# Sequence changes in a nanobody against a glutaredoxin domain-containing protein

The target was a glutaredoxin domain-containing protein from Micromonas, and the binder was a nanobody.

Target sequence: MTRLTGLVSGKIESNDVVVWAKSWCPYCDKVKALFQTMEVTHLAVDLDKFNEEKALVKVLTEMTGQRTVPNVFIGGAHVGGCDDTMALKESGELQRMLKDLGVSFKDDA

Starting nanobody sequence: EVQLAESGGGLVEPGGSLRLSCAASGRFFSLLTMGWGRQAPGKQRELVATIDHKGSTDYVDSVKGRFTISRDNAKNTVYLQMNSLKPEDTAVYYCNARRIGIGGRSIESWGQGTQVTVSS

Predicted starting complex, target first:
Amino acid sequence: MTRLTGLVSGKIESNDVVVWAKSWCPYCDKVKALFQTMEVTHLAVDLDKFNEEKALVKVLTEMTGQRTVPNVFIGGAHVGGCDDTMALKESGELQRMLKDLGVSFKDDA
Amino acid sequence: EVQLAESGGGLVEPGGSLRLSCAASGRFFSLLTMGWGRQAPGKQRELVATIDHKGSTDYVDSVKGRFTISRDNAKNTVYLQMNSLKPEDTAVYYCNARRIGIGGRSIESWGQGTQVTVSS
């Protein structure tokens, strides 16, 4: 019960950028590719590789209200899914957030 | 941690208008759900308007059609346009910010408040 919550919270707390994902999900691939192209250090966690997949999704859903992947956190703050992350990139807010955290990134514009 | 500073309160006649502003400092303004609450003398503070990070708004019935909440993410500012003010709108108005914190718990911040008085 609290073990999986602690695992999820621990990864969110210990990493500047966390992408909760599934290995087969094309929207997850888009978000991973965004951070790869920006040269942003990130932790991608493929939930489908865990026996506890359903329980981990339930923990994330209870924490955030979002049951879907990708489920993105930056600086411990919940960003949302693929569309939310891309919107932050397009508006320049993603870059500001990364700068505020001291996270290195490659600015393409 | 978000710090909030309200301005724009004052004395206004019934039927008048005021625009409140709230400057937010701290990280990640664009992810916050912002809002305005008010506390009238002898009453509990009530949240009257909210605007989420996507710009979706919600209002309590008593202010619908008269109050408009808006945000400017470039300026880290949220506004409350108050029209057709009534004496029952008299209260201290507080800016509110919310987000999901580590561990999934809602983290909420309130400002110091600005007085709005609607009186003849």

Structures and outcomes alike were computed, not measured: the effect of each change was read from how a structure prediction model judged the interface.

## The first and third binding loops: positions 28 to 31, 102 and 103

The first step combined F28V and L31Y, both in the nanobody's first binding loop (CDR1); residues are numbered sequentially along each chain. The starting design, which served as the first reference, had no reliably modelled placement on the target, so the contacts of Phe28 and Leu31 were unknown. Modeling suggested that, upon F28V and L31Y, the binder lost affinity for the target. The reference was kept. The new placement was also unreliable; one possible reason is that valine offers less surface than phenylalanine, but the two changes were not separated.

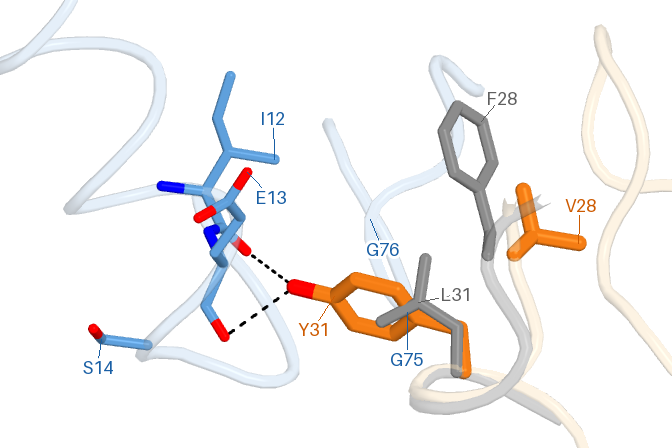
Close-up of F28V and L31Y with the old binder laid onto the new pose, near target residues Ile12, Glu13 and Gly75; the old side chains are gray, the new ones orange and the target's residues blue. In every panel, a dashed line is a polar contact in that particular model; the description keeps to bonds found in a majority of the models.

The next step was G103L, in the third binding loop (CDR3). Gly103 has no side chain, and its surroundings in the reference were uncertain. In silico, the G103L variant's affinity was on par with the reference, which stayed in place. No dependable contacts emerged for Leu103, so the added apolar bulk seemed neither useful nor harmful.

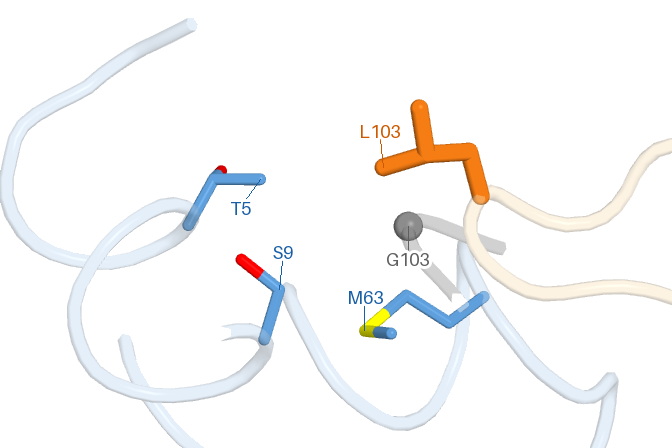
Close-up of G103L with target residues Thr5, Ser9 and Met63.

L31K then put a long, positively charged side chain in CDR1 in place of apolar Leu31, whose partners were still unresolved. Following L31K, predicted binding to the target was reduced, and the change was not carried forward. Lysine's contacts could not be assigned either; a plausible reason is that this position disfavors a charge.

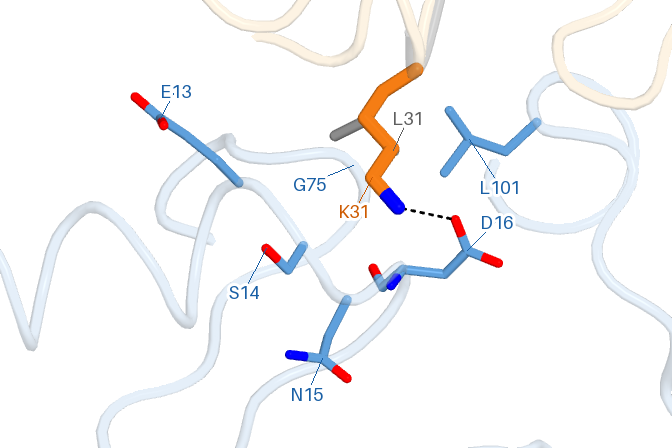
Close-up of L31K with the old binder laid onto the new pose, near target residues Glu13, Asp16 and Leu101.

F28L and L31W were tried together, removing the aromatic ring at position 28 and placing a larger one at position 31. Again, the reference gave no trustworthy contacts for either residue. Modeling suggested that, upon F28L and L31W, the binder lost affinity for the target, so the reference stood. With the placement still unclear, the pair suggested only that an aromatic ring at 31 does not make up for losing one at 28.

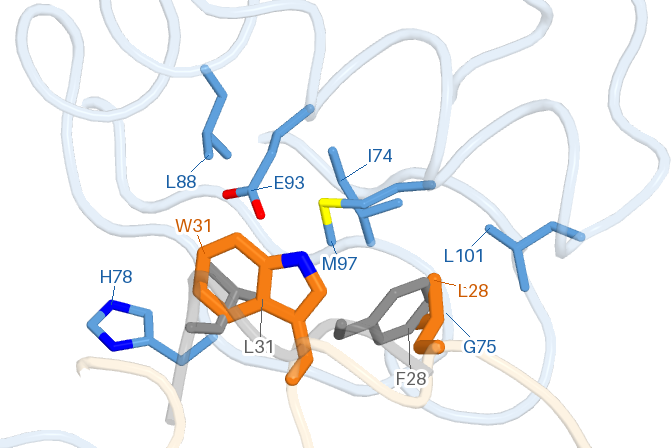
Close-up of F28L and L31W with target residues Ile74, Leu88, Met97 and Leu101.

The following step joined S30N in CDR1 to I102V in CDR3. Both are modest substitutions: one polar residue for another, and one branched apolar residue for a slightly smaller one. The original contacts were unresolved. In silico, the affinity of the S30N and I102V variant was on par with the reference, which was retained. No reliable contacts appeared, and the conservative character of both changes may explain the small effect.

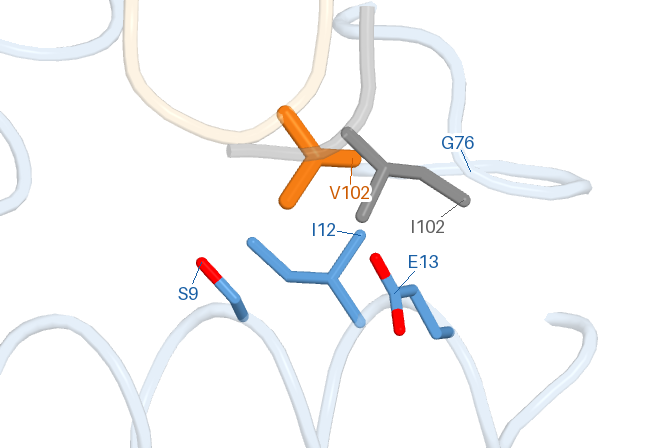
Close-up of I102V with target residues Ser9, Ile12, Glu13 and Gly76.

F28G was next paired with K54R, the latter in the second binding loop (CDR2). The first removed a whole aromatic side chain, while the second kept a positive charge; neither original residue had known partners. Following F28G and K54R, predicted binding to the target was reduced, and the reference was unchanged. The loss of the ring is the more drastic change chemically, but the pair did not isolate its effect.

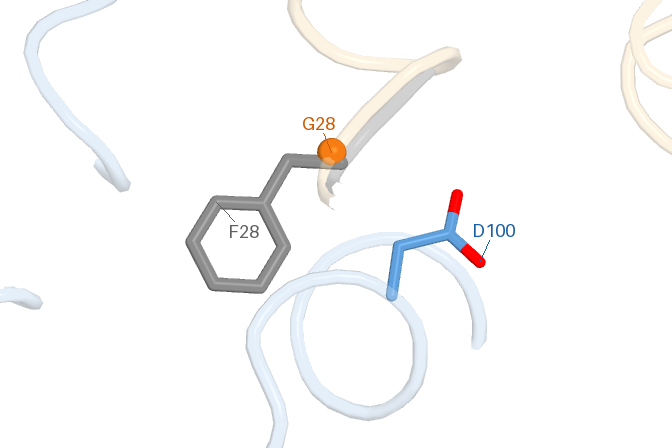
Close-up of F28G with the old binder laid onto the new pose, near target residue Asp100.

G103Q returned to the CDR3 glycine, this time with a polar side chain. Modeling suggested that, upon G103Q, the binder retained its affinity for the target, and the reference remained the same. As with leucine, no dependable contacts were seen, so position 103 appeared tolerant of both apolar and polar side chains.

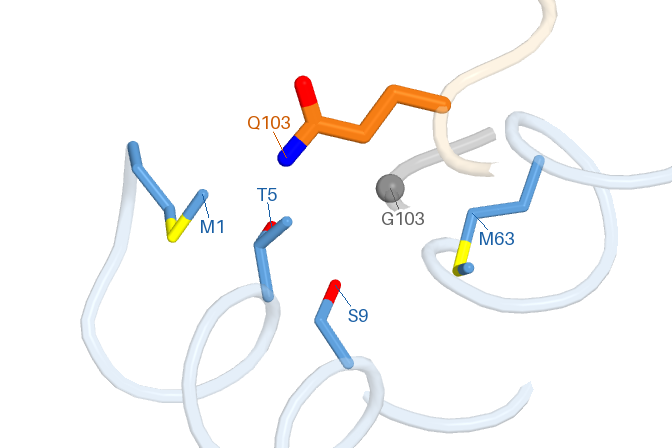
Close-up of G103Q with target residues Met1, Thr5, Ser9 and Met63.

F28W, made alone, exchanged one aromatic residue for a larger one that can also hydrogen-bond through its side chain. Phe28's own contacts remained unresolved. In silico, the F28W variant's affinity improved over the reference, and it became the new reference. Trp28 now had a clear modelled position against the target's Ile74, Gly75, Ala77, Met97, Asp100 and Leu101, with a hydrogen bond to Asp100. Its broad aromatic surface and hydrogen-bonding ability probably suit this mixed patch.

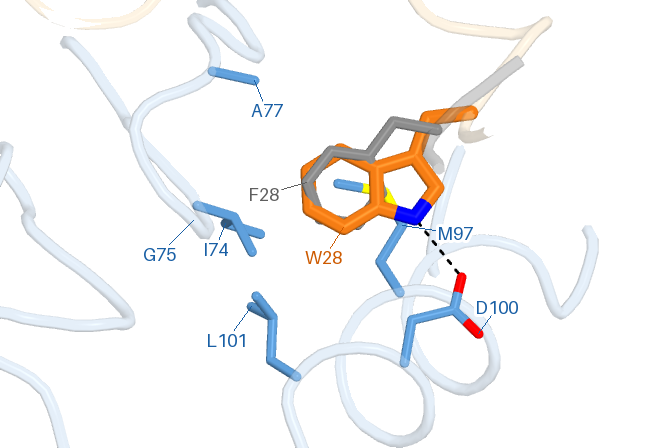
Close-up of F28W with target residues Ile74, Ala77, Met97, Asp100 and Leu101.

S30H and I102V were then added to the Trp28 design. In that reference, Ser30 hydrogen-bonded to the target's Glu93, and Ile102 lay against Glu13 and Gly76. Following S30H and I102V, predicted binding to the target was reduced, and neither change was kept. The placement of both new residues became uncertain, so the contacts do not explain the result.

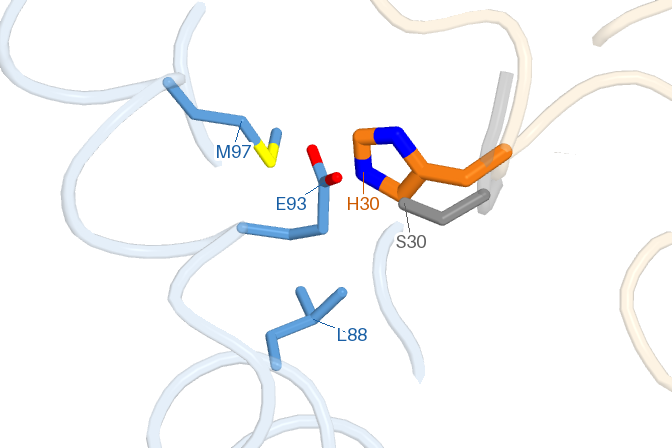
Close-up of S30H with target residues Leu88, Glu93 and Met97.

## The third loop at positions 104 and 105

G104R and R105G shifted an arginine one position along CDR3. In the reference, Gly104 made only slight contact with the target's Met63, and Arg105 had no stable partner. Modeling suggested that, upon G104R and R105G, the binder gained affinity for the target by a large margin, and the pair entered the new reference. Arg104 formed a salt bridge with Asp16 and, through its side chain, a hydrogen bond to the backbone of Gly75, while Gly105 lightly met Gly75, Gly76 and Ala77. Elsewhere in the loop, Arg99 met Ala77, Ile100 gained a backbone-to-backbone hydrogen bond with His78, and Ile102 reached Ile12; Trp28 lost its contact with Ile74. Arginine's charge opposite Asp16 is a likely contributor, though the two changes were never tested apart.

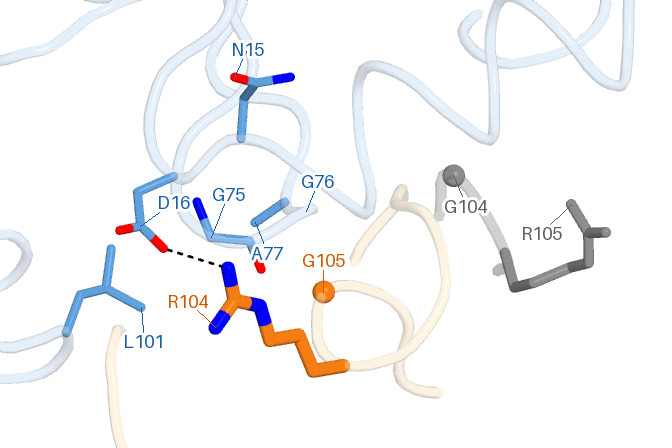
Close-up of G104R and R105G with the old binder laid onto the new pose, near target residues Asp16, Gly75, Gly76 and Ala77.

## The first loop at positions 28, 30 and 31

L31N replaced a CDR1 leucine that, in the reference, rested on the target's Val79, Leu88 and Met97. In silico, the L31N variant's affinity declined greatly relative to the reference, which was kept. The variant had no reliable placement. Polar asparagine is probably a poor match for these apolar neighbors.

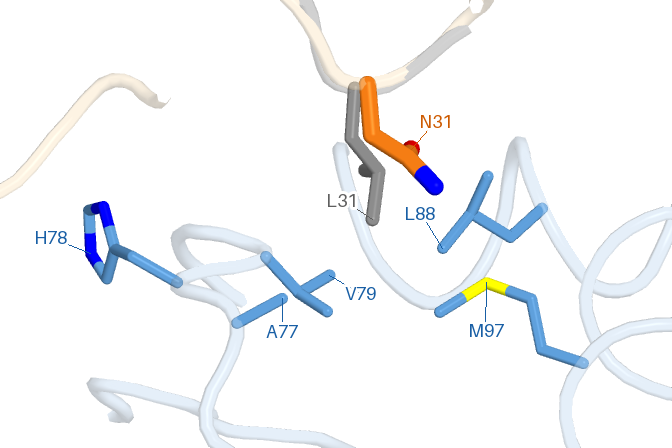
Close-up of L31N with the variant laid onto the earlier design's pose, near target residues Val79, Leu88 and Met97.

W28M and S30Q came next. Trp28 lay against Ala77, Met97, Asp100 and Leu101 and hydrogen-bonded to Asp100, while Ser30 hydrogen-bonded to Glu93. Following W28M and S30Q, predicted binding to the target was greatly reduced, and the reference was unchanged. No dependable contacts remained for either residue. Methionine is apolar but lacks tryptophan's aromatic surface, which may matter here, although S30Q could have contributed.

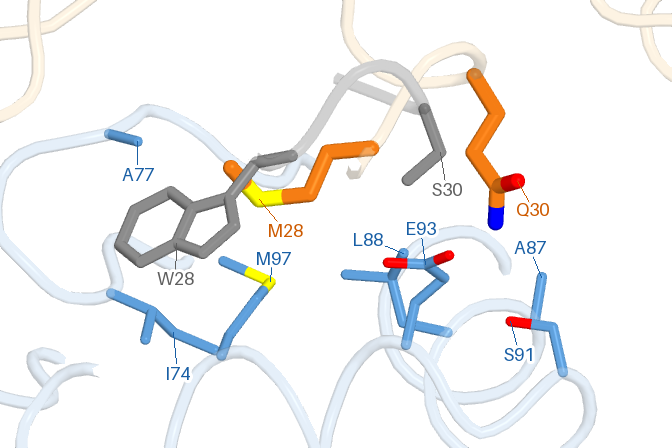
Close-up of W28M and S30Q with target residues Ala77, Leu88, Glu93 and Met97.

## The third loop at positions 99 and 100

R99G and I100V altered neighboring CDR3 residues. Arg99 lay along the target's Ala77; Ile100 touched Thr64 and His78 and shared a backbone-to-backbone hydrogen bond with His78. Modeling suggested that, upon R99G and I100V, the binder lost much of its affinity for the target, so the changes were dropped. Val100 kept all of Ile100's contacts, but Gly99 had no stable partner and the salt bridge between Arg104 and Asp16 disappeared. Trp28 regained Ile74, evidently without compensating. Losing the arginine side chain is the likelier cause, but the pair leaves this unproven.

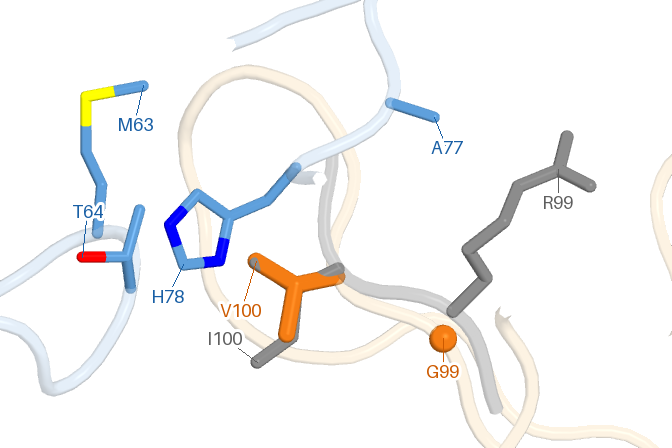
Close-up of R99G and I100V with target residues Met63, Thr64, Ala77 and His78.

I100M tested the second of these positions alone, replacing a branched apolar side chain with a longer, flexible one. In silico, the I100M variant's affinity declined relative to the reference, which stayed in place. Met100 kept the contact with Thr64 and the backbone hydrogen bond, but its side chain no longer met His78. The poorer fit of the unbranched chain may account for the drop.

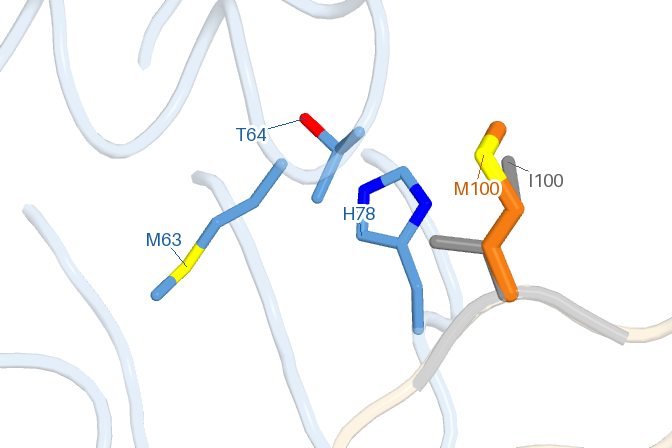
Close-up of I100M with target residues Met63, Thr64 and His78.

## The first and third loops together: positions 28, 30, 31 and 102

W28H and I102T were made together. Trp28 had the contacts already described, and Ile102 touched the target's Ser9, Ile12, Glu13 and Met63 while its backbone hydrogen-bonded with that of Gly76. Following W28H and I102T, predicted binding to the target was greatly reduced, and the reference was retained. Neither new residue could be placed reliably. Both changes gave smaller, more polar side chains, a probable disadvantage against largely apolar neighbors.

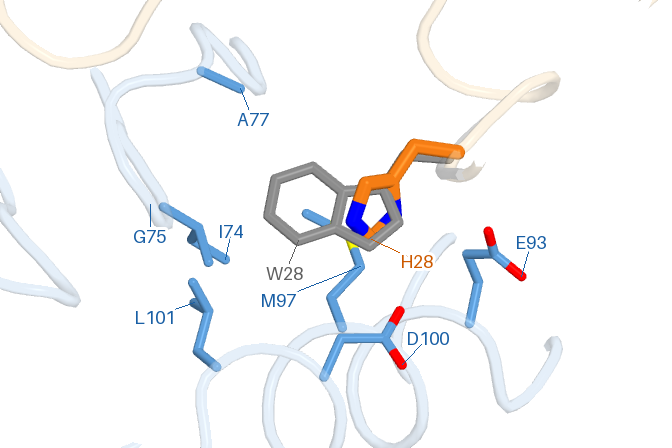
Close-up of W28H with the variant laid onto the earlier design's pose, near target residues Ala77, Met97, Asp100 and Leu101.

S30H and I102V were tried again, now alongside Arg104 and Gly105. Ser30 still hydrogen-bonded to Glu93, and Ile102 held the contacts just listed. Modeling suggested that, upon S30H and I102V, the binder gained affinity for the target, and this version became the new reference. His30 lay against Leu88, Glu93 and Met97, Val102 kept every contact of Ile102, and the Arg27 side chain gained a hydrogen bond to the backbone of Asp100. Histidine's larger ring may help by covering more of the target than serine. The same pair had fared worse before the changes at 104 and 105, so its value seemed to depend on the rest of the loop.

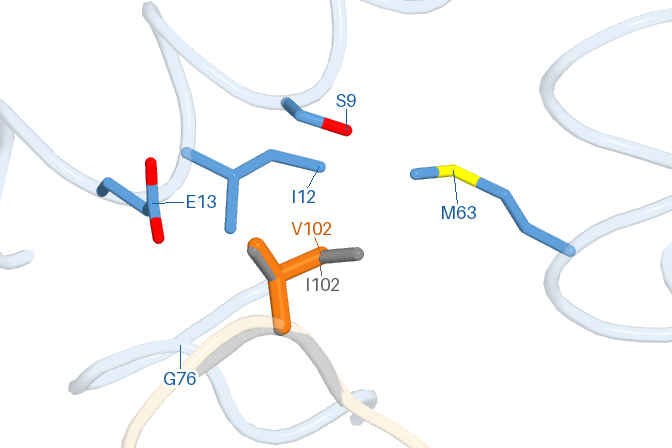
Close-up of I102V with target residues Ser9, Ile12, Glu13, Met63 and Gly76.

L31V and V102I were then combined, the second restoring the original isoleucine. Leu31 was in contact with the target's Met97, and Val102 had the contacts noted above. In silico, the affinity of the L31V and V102I variant declined greatly relative to the reference, which was kept. Val31 met Ala77 instead of Met97, Ile102 reproduced all of Val102's contacts, and Arg27 lost its hydrogen bond to Asp100. The shorter side chain at 31 is the more likely cause, but the pair does not prove it.

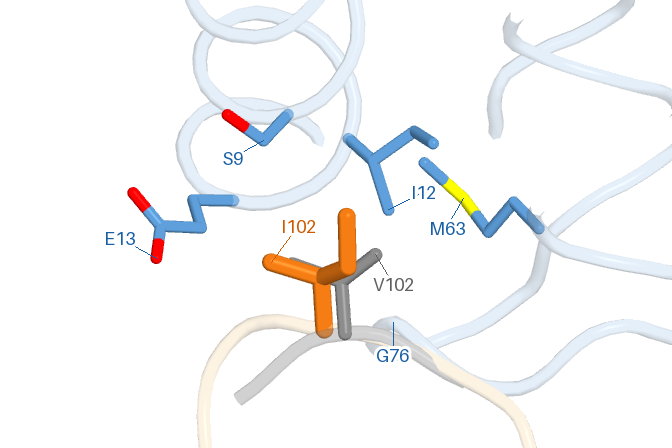
Close-up of V102I with target residues Ser9, Ile12, Glu13, Met63 and Gly76.

## The complete complex

The best design overall carried F28W, S30H, I102V, G104R and R105G. Its predicted affinity was far better than that of the starting design, and its modelled interface was confident.

Final nanobody sequence: EVQLAESGGGLVEPGGSLRLSCAASGRWFHLLTMGWGRQAPGKQRELVATIDHKGSTDYVDSVKGRFTISRDNAKNTVYLQMNSLKPEDTAVYYCNARRIGVGRGSIESWGQGTQVTVSS

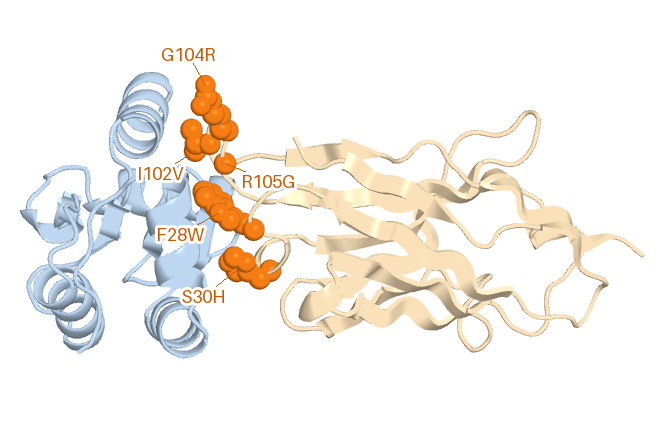
The whole final complex, with the target in pale blue, the binder in pale orange and the side chains that differ from the start as orange spheres.

## What this target wants from a binder

The predictions favor a CDR1 that covers the patch formed by the target's Ala77, Leu88, Met97, Asp100 and Leu101. Position 28 calls for tryptophan: it was the only replacement there that helped, and it did so alone, whereas valine, leucine, glycine, methionine and histidine all appeared in weaker variants, each with a second change. Position 31 favors leucine. Lysine and asparagine each did worse alone, and tyrosine, tryptophan and valine did worse in pairs. Histidine at 30 is promising but was tested only with I102V, and its benefit depended on context. Arg27 adds a hydrogen bond to the backbone of Asp100.

In CDR3, position 100 favors a branched apolar residue beside Thr64 and His78, and isoleucine is the safest choice. Position 102 accepts isoleucine or valine near Ile12 and Met63, while threonine is doubtful. Arg99 is worth keeping for its contact with Ala77. Arginine at 104 with glycine at 105 was strongly favored as a pair, yet Arg104 has no listed contact in the final model, so its salt bridge with Asp16 should not be taken as settled. Position 103 offers little leverage. In CDR2, Lys54 forms a modelled salt bridge with Asp84, which supports keeping a positive charge there.

Above all, the predictions advise against small or polar replacements at 28 and 31, and against judging a change in only one background.